Student: The target is a thioesterase family protein from Erysipelotrichaceae: MELYSVIYRTVEAENLAMVMKSGDLPVLATPQMIAWMEEASCKIAQTKEGYNTVGISMNVSHDAPSPLHARIRIVSHLLEVQGKIYTFEVSAYCGDTCIGKGVHKRAAVNRERFMAKLN

The starting minibinder is: SRLLTASQRKIAAYYRAAVAAGDRRRERGFLDLFRYELRLARRDGDLGDPRVRAWMRFLRRSIAELERILA

Folding the sequences together gives this model.
Amino acid sequence: MELYSVIYRTVEAENLAMVMKSGDLPVLATPQMIAWMEEASCKIAQTKEGYNTVGISMNVSHDAPSPLHARIRIVSHLLEVQGKIYTFEVSAYCGDTCIGKGVHKRAAVNRERFMAKLN
Amino acid sequence: SRLLTASQRKIAAYYRAAVAAGDRRRERGFLDLFRYELRLARRDGDLGDPRVRAWMRFLRRSIAELERILA
Repeated sequence: MELYSVIYRTVEAENLAMVMKSGDLPVLATPQMIAWMEEASCKIAQTKEGYNTVGISMNVSHDAPSPLHARIRIVSHLLEVQGKIYTFEVSAYCGDTCIGKGVHKRAAVNRERFMAKLN
Repeated sequence: SRLLTASQRKIAAYYRAAVAAGDRRRERGFLDLFRYELRLARRDGDLGDPRVRAWMRFLRRSIAELERILA
């Protein structure tokens, strides 16, 4: 089982808080950093056939702003699988600076049953 | 222009959309962005490169427009 996932992303116009309307400044949007952390976590959340994971919580801080063109390294570390619950430590870096970190949880669900519940 | 990168053309497109919509919050954000970008280009840019000059020209014109709009 892979325990770590690393992805690299560059801050583009569509990732800015002012463009996403999650803020007014031309800096990396917090929800965009969170989406990248979730993406990295999905890559190591292996499930059996017919199952997928869905995000159920994200408890992170965004500790430093990042400008347009910043190269962001996102790390997810699978800490624990207990029943259907996957717990990840997530972090993001610009160079040597940790710009955000926290804990993410995902639940394994049966794809067909899950979609049936949407009415 | 043909001298702008794909990324710079996206920035220009978002900027033009904000101006067309009269979206003052986005317009202020773009003014902050373009001032920052102009400082980077002046610090790091090769002024002999026509692509750098085209970007700086776009930034200066856009800053002037935004300053008029937001005055």

Tutor: Every structure and binding effect here is a computed prediction, not a measurement.

Student: The first step is L33M in the binder. Does it weaken binding?

Tutor: Yes, it is predicted to be a weaker binder. The binder's L33, in helix 2, rests against the target's M18, P26 and L68. With methionine, no reliable bound arrangement emerges. Both side chains are hydrophobic, so perhaps this patch prefers leucine's branched shape to a longer, more flexible one. L33 stays.

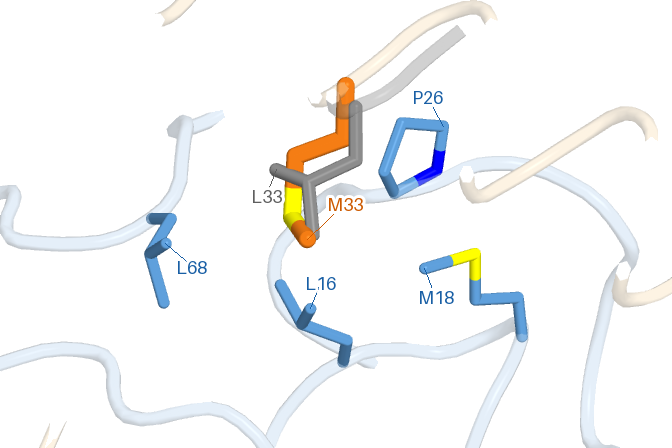
L33M beside the target's L16, M18, P26 and L68, with the old side chain gray, the new one orange and target residues blue. Throughout, dashed lines are the polar contacts of just the one model drawn; some don't hold up in repeat predictions, and the text doesn't count them.

Student: What's the likely effect of I11L?

Tutor: Likely no real change in binding. In helix 1, the binder's I11 lies against the target's L68, while leucine reaches the target's A13 instead. One hydrophobic contact seems to pay for the other. The starting design remains the best design so far.

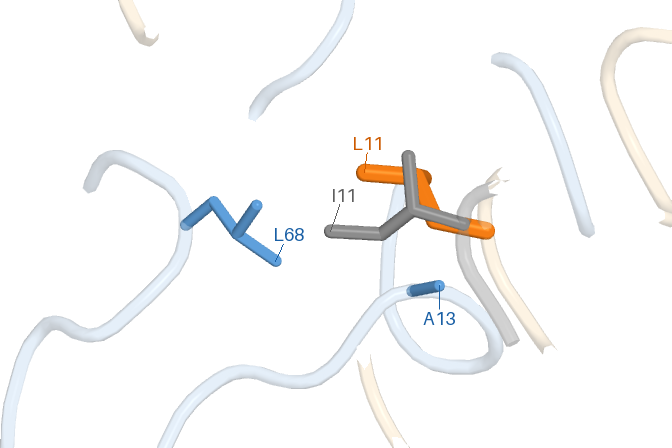
I11L with the target's A13 and L68.

Student: Does I11L/G29S/D32W give the target a stronger partner than the best design so far?

Tutor: Yes, a stronger partner is predicted. In helix 2, the binder's G29 only grazes the target, whereas serine hydrogen-bonds to the backbone of the target's D24 and nestles against its P26. The binder's W32 meets that proline as D32 does, but with a broad ring suited to a nonpolar surface.

There are costs: the binder's R26 trades its salt bridge to the target's D24 for packing, and its Y14 and L33 lose the target's A13 and M18, respectively. Since I11L alone is neutral, the gain probably comes from the other edits, though this step cannot separate them. All three are carried forward.

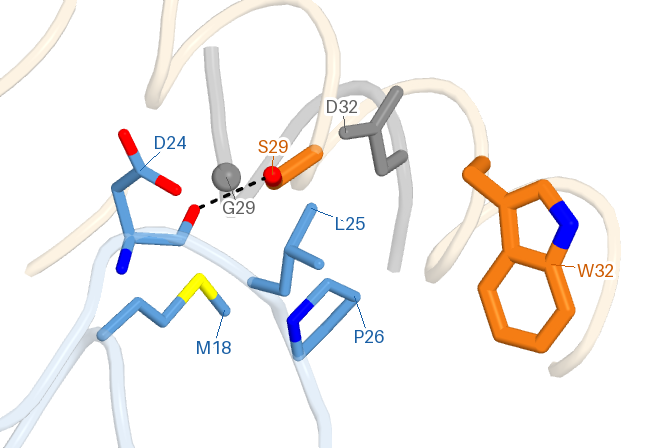
G29S/D32W with the target's M18, D24, L25 and P26.

Student: If the R26T/L33Q/E37R variant were made, would it lose grip on the target?

Tutor: Yes, its predicted grip loosens greatly, and no convincing complex forms. The binder's loop residue R26 reaches the backbone of the target's G23 and lies along D24, which may be too far for threonine. Glutamine puts a polar group against the target's P26 and L68, and arginine reverses the charge of the binder's E37, which hydrogen-bonds to the target's H69. Any of these could be responsible, and none is kept.

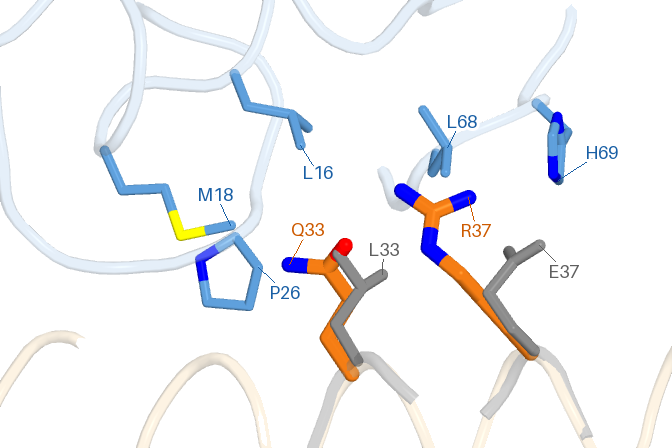
L33Q/E37R overlaid on the earlier design's pose, with the target's L16, M18, P26, L68 and H69.

Student: How does L11R/R26A/F30E change affinity?

Tutor: It probably lowers it sharply, and the binder has no dependable placement. Charges replace the binder's L11 and F30, which cover the target's nonpolar A13 and M18, while alanine cannot make R26's hydrogen bond. Burying unpaired charges is generally costly, but the blame cannot be divided here. These edits are dropped.

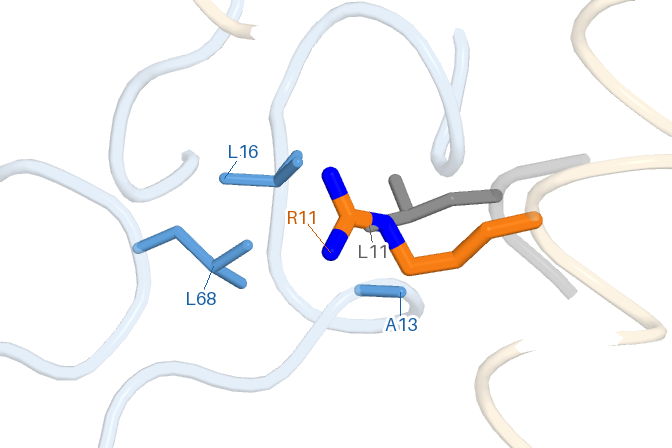
L11R overlaid on the earlier design's pose, with the target's A13, L16 and L68.

Student: S29N: good idea or bad idea for binding?

Tutor: Bad idea, with binding predicted to drop. Asparagine keeps the hydrogen bond to the target's D24 backbone but loses the fit against P26. The binder's R26 also lets go of the target's G23 and D24, and its K10 loses a salt bridge to the target's E14. The larger side chain may nudge the binder out of position, so serine stays.

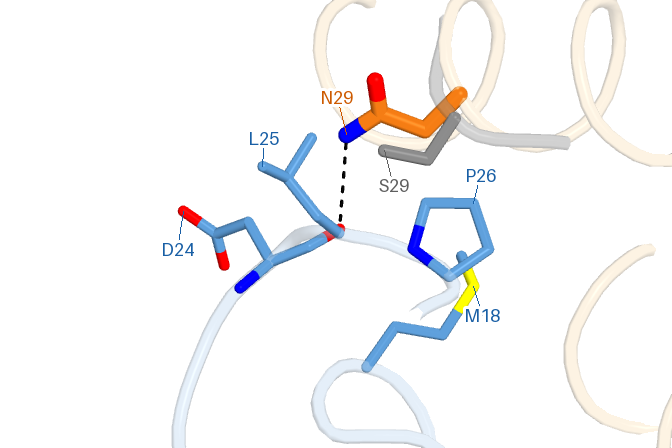
S29N with the target's M18, D24, L25 and P26.

Student: Does E37Q make this a weaker binder?

Tutor: Yes, far weaker in the prediction. The binder's E37, in helix 2, lies against the target's L68 and H69 and hydrogen-bonds to the histidine. Glutamine is almost the same size, yet leaves the bound arrangement uncertain. This suggests that the charged carboxylate, a stronger hydrogen-bond acceptor, matters. E37 stays.

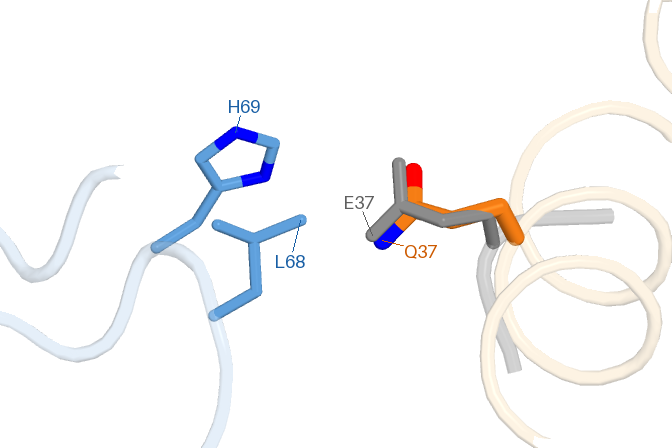
E37Q with the target's L68 and H69.

Student: What's the likely effect of S7K?

Tutor: Likely a gain in binding. In the best design so far, the binder's S7 in helix 1 hardly reaches the target's E12 and A13. Lysine is long enough to lie along E12 and form a salt bridge with it, a plausible source of the gain. The binder's Y14 also regains the target's A13, and its R26 recovers the salt bridge to the target's D24. S7K is carried forward.

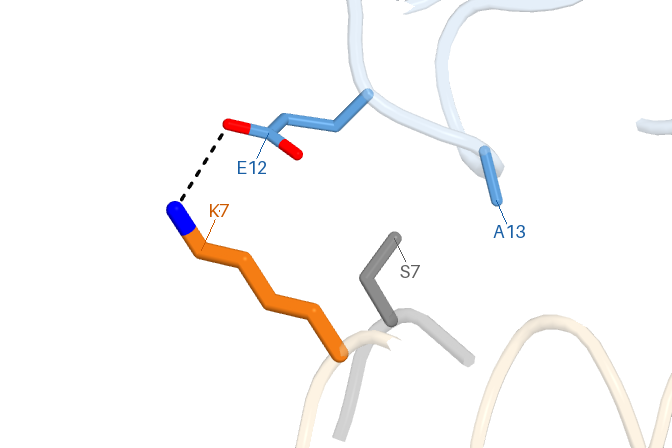
S7K with the target's E12 and A13.

Student: Does R26I/Y36K/E37Q give the target a stronger partner?

Tutor: No, a weaker one is expected. Isoleucine touches the target's M18 and D24, but cannot supply arginine's salt bridge or its hydrogen bonds to the M18 and G23 backbone. The binder's K36 and Q37 only brush the target's P67 and H69, and its L33 slips off the target's P26. The loss is milder than with E37Q alone, although that edit is made before K7 is added. Nothing is kept.

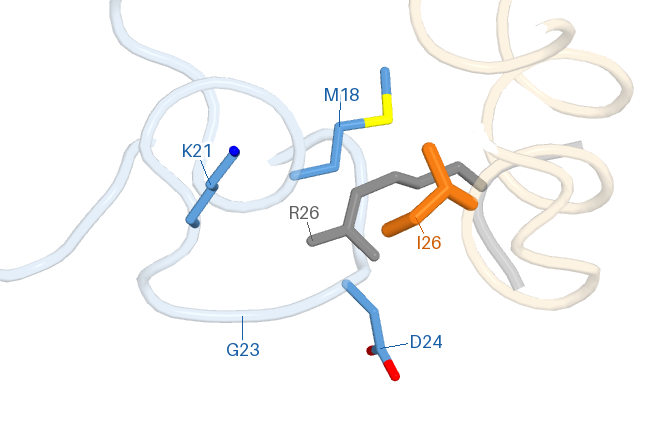
R26I with the target's M18, K21, G23 and D24.

Student: Would the S29E variant lose grip?

Tutor: Yes, its modelled grip loosens drastically, with no trustworthy pose left. Serine fits against the target's P26 and can donate a hydrogen bond to the D24 backbone. Glutamate is larger, lacks that donor and brings a negative charge near an aspartate, so crowding and repulsion are both plausible. S29 stays.

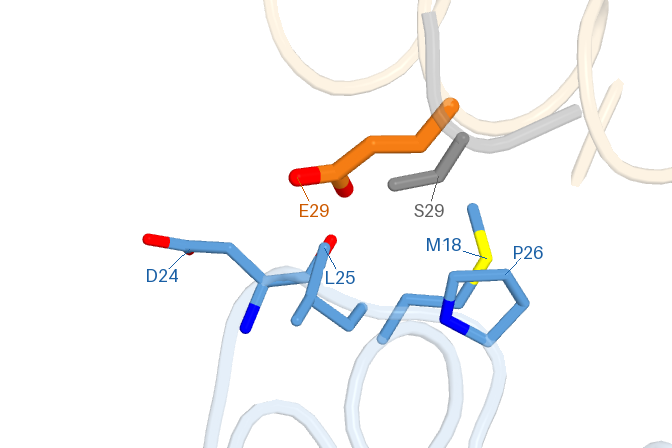
S29E with the target's M18, D24, L25 and P26.

Student: How does L33V change affinity?

Tutor: It probably lowers it a great deal. Valine still touches the target's P26 but no longer reaches L68, and the binder's W32 loses its own contact with that proline. Taken with L33M, this suggests the site needs leucine's particular length and shape as well as its hydrophobicity. L33 stays.

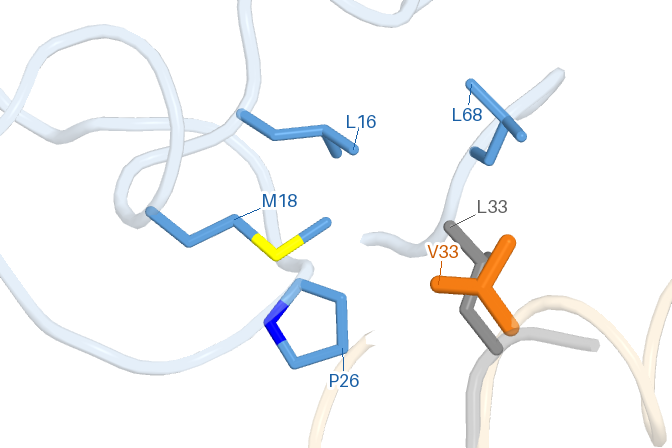
L33V with the target's L16, M18, P26 and L68.

Student: Is Y14N a good or bad idea for binding?

Tutor: A bad one, as predicted binding falls. The binder's Y14, in helix 1, spans the target's A13 and V19, while the smaller, polar asparagine keeps only V19. The binder's R26 also loses its salt bridge to the target's D24. A broad ring seems to cover this surface better, so Y14 stays.

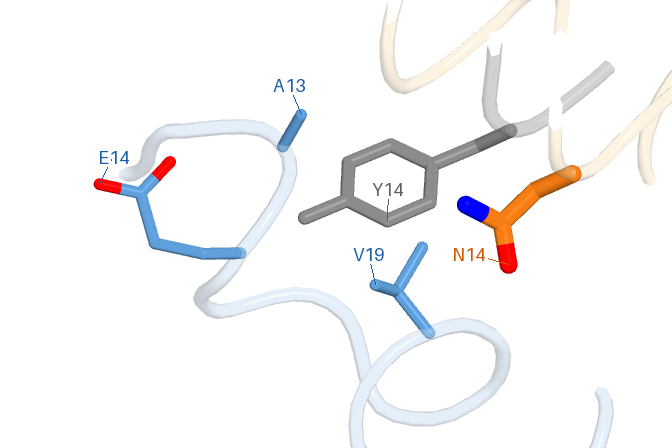
Y14N with the target's A13, E14 and V19.

Student: Does S29A weaken the binder?

Tutor: Yes, it is computed to bind more weakly. Alanine keeps the contact with the target's P26 but has no hydroxyl for the D24 backbone. Asparagine has the opposite problem, so serine's advantage appears to lie in doing both jobs. It stays.

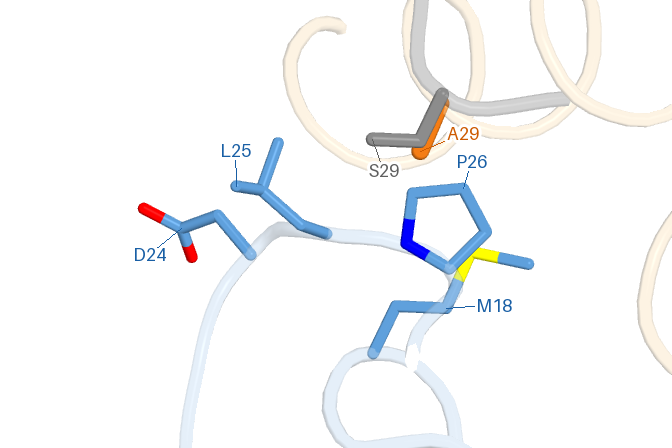
S29A with the target's M18, D24, L25 and P26.

Student: What's the likely effect of F30W?

Tutor: Likely a large gain in binding. In helix 2, the binder's F30 contacts only the target's M18, while tryptophan's larger ring covers both M18 and V19. The binder's L33 also regains that methionine. The extra nonpolar burial seems to outweigh a lost hydrogen bond from the binder's R26 to the target's M18 backbone. F30W joins the best design so far.

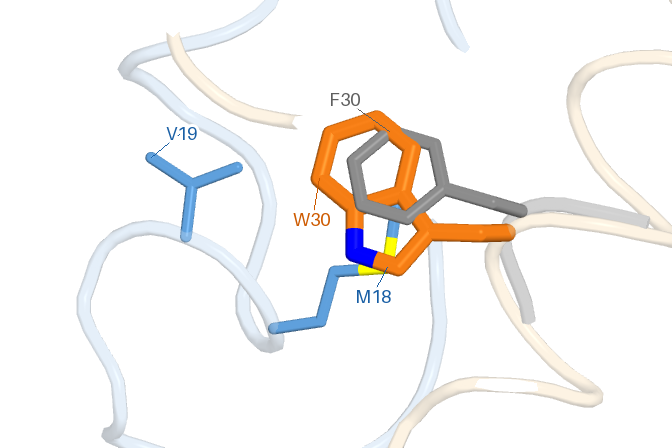
F30W with the target's M18 and V19.

Student: Does K7M/K10T/R26K make a stronger partner?

Tutor: No, a much weaker one is predicted. The binder's salt bridges from positions 7, 10 and 26 to the target's E12, E14 and D24 all disappear. The binder's M7 finds the target's A13 and L68, its T10 still touches E14, and its K26 hydrogen-bonds to the M18 backbone, but these apparently fail to compensate. Its Y14 and W30 lose contacts too. No single edit can be blamed, and all are dropped.

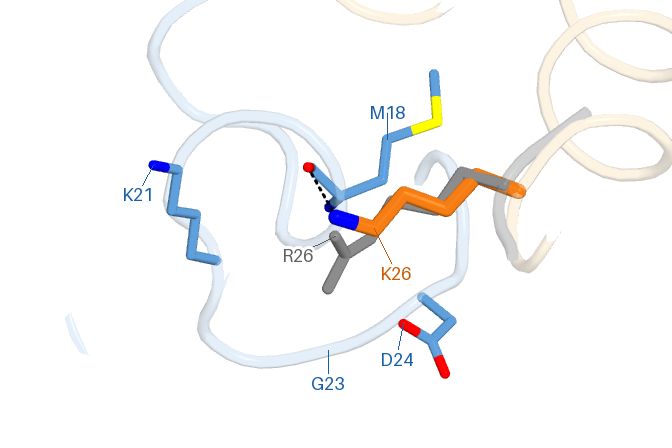
R26K with the target's M18, K21, G23 and D24.

Student: Would Y14N/S29V/W30M loosen the grip?

Tutor: Yes, the expected grip is far looser, and the binder finds no clear placement. Two rings covering the target's A13, E14, M18 and V19 are gone, along with the hydroxyl that bonds to its D24 backbone. Y14N hurts by itself in an earlier step, but the other edits may well add to the loss. None is kept.

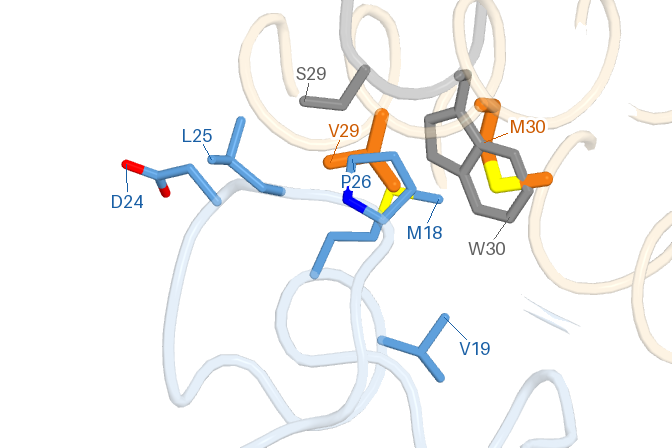
S29V/W30M overlaid on the earlier design's pose, with the target's M18, V19, D24, L25 and P26.

Student: How does Y36T change affinity?

Tutor: It probably leaves it about unchanged. The binder's Y36, in helix 2, leans on the target's P67, whereas threonine makes no lasting contact. That ring apparently contributes little. With no gain, the design keeps Y36.

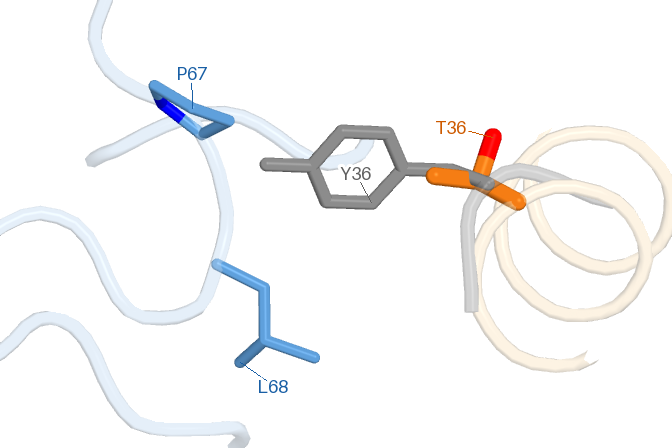
Y36T with the target's P67 and L68.

Student: Y14F/E37Q/L40A: good idea or bad idea?

Tutor: Bad idea, since predicted binding drops steeply. Phenylalanine preserves tyrosine's contacts with the target's A13, E14 and V19, and the binder's L40 has only a marginal contact with H69 to lose. Glutamine, however, gives up the hydrogen bond to the target's H69 and rests on L68. Given its earlier result alone, E37Q is the main suspect, though it is not isolated here. All three are dropped.

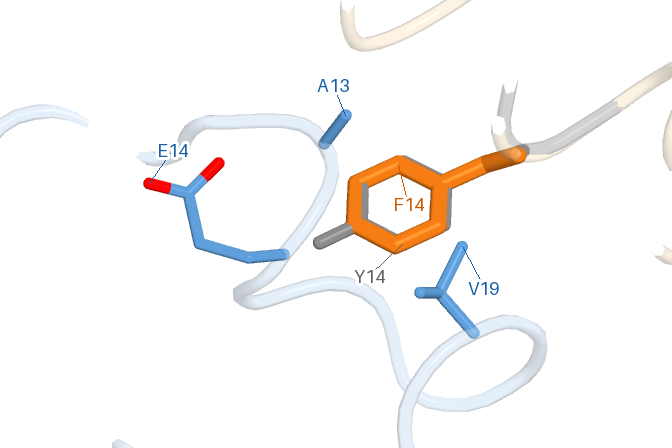
Y14F with the target's A13, E14 and V19.

Student: Does V19R/S29G/W30F make a weaker binder?

Tutor: Yes, much weaker by prediction. The binder's own position 19, in helix 1, has no persistent target contact as valine or arginine. The other edits restore starting residues: glycine gives up the hydrogen bond to the target's D24 and the snug fit on P26, and phenylalanine no longer reaches the target's V19. The binder's R26 also loses its bond to the target's G23. The reversions probably explain the loss, though V19R may contribute. Nothing is carried forward.

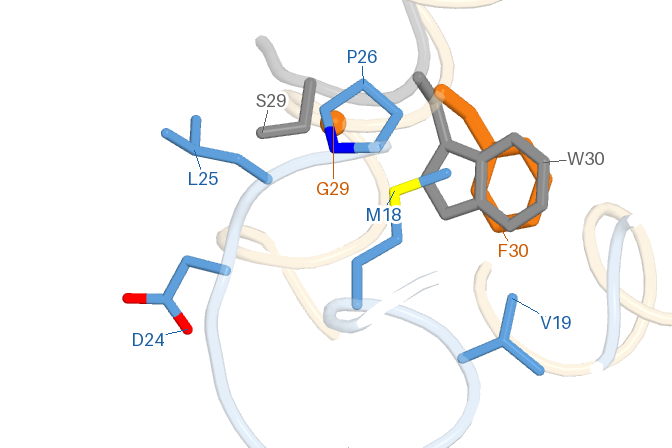
S29G/W30F with the target's M18, V19, D24, L25 and P26.

Student: Which design comes out best overall?

Tutor: The one carrying S7K/I11L/G29S/F30W/D32W, which has a confidently modelled interface and is predicted to bind far better than the start: SRLLTAKQRKLAAYYRAAVAAGDRRRERSWLWLFRYELRLARRDGDLGDPRVRAWMRFLRRSIAELERILA

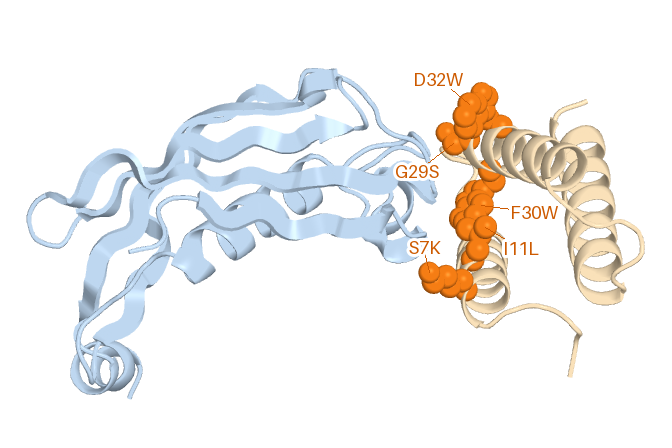
The final complex, with the target pale blue, the binder pale orange and side chains that differ from the start as orange spheres.

Student: So what does this target want from a binder?

Tutor: The predictions favor a closely fitted hydrophobic center: binder W30 over the target's M18 and V19, binder L33 among its M18, P26 and L68, and a ring at binder position 14 across its A13, E14 and V19. Binder position 29 does best with serine, which fits against the target's P26 while bonding to the D24 backbone. Binder W32 also covers that proline, though its separate contribution is unknown.

Around this center, they favor lysine at binder position 7 for the target's E12 and glutamate at 37 for its H69. The binder's K10, R25 and R26 pair with the target's E14 and D24 and look worth keeping, although none is edited alone. Binder position 11 accepts isoleucine or leucine, and 36 can do without its ring.

The predictions argue against enlarging S29 or removing its hydroxyl, reshaping L33, shrinking the rings at 14 and 30, neutralizing E37, or removing the salt bridges together.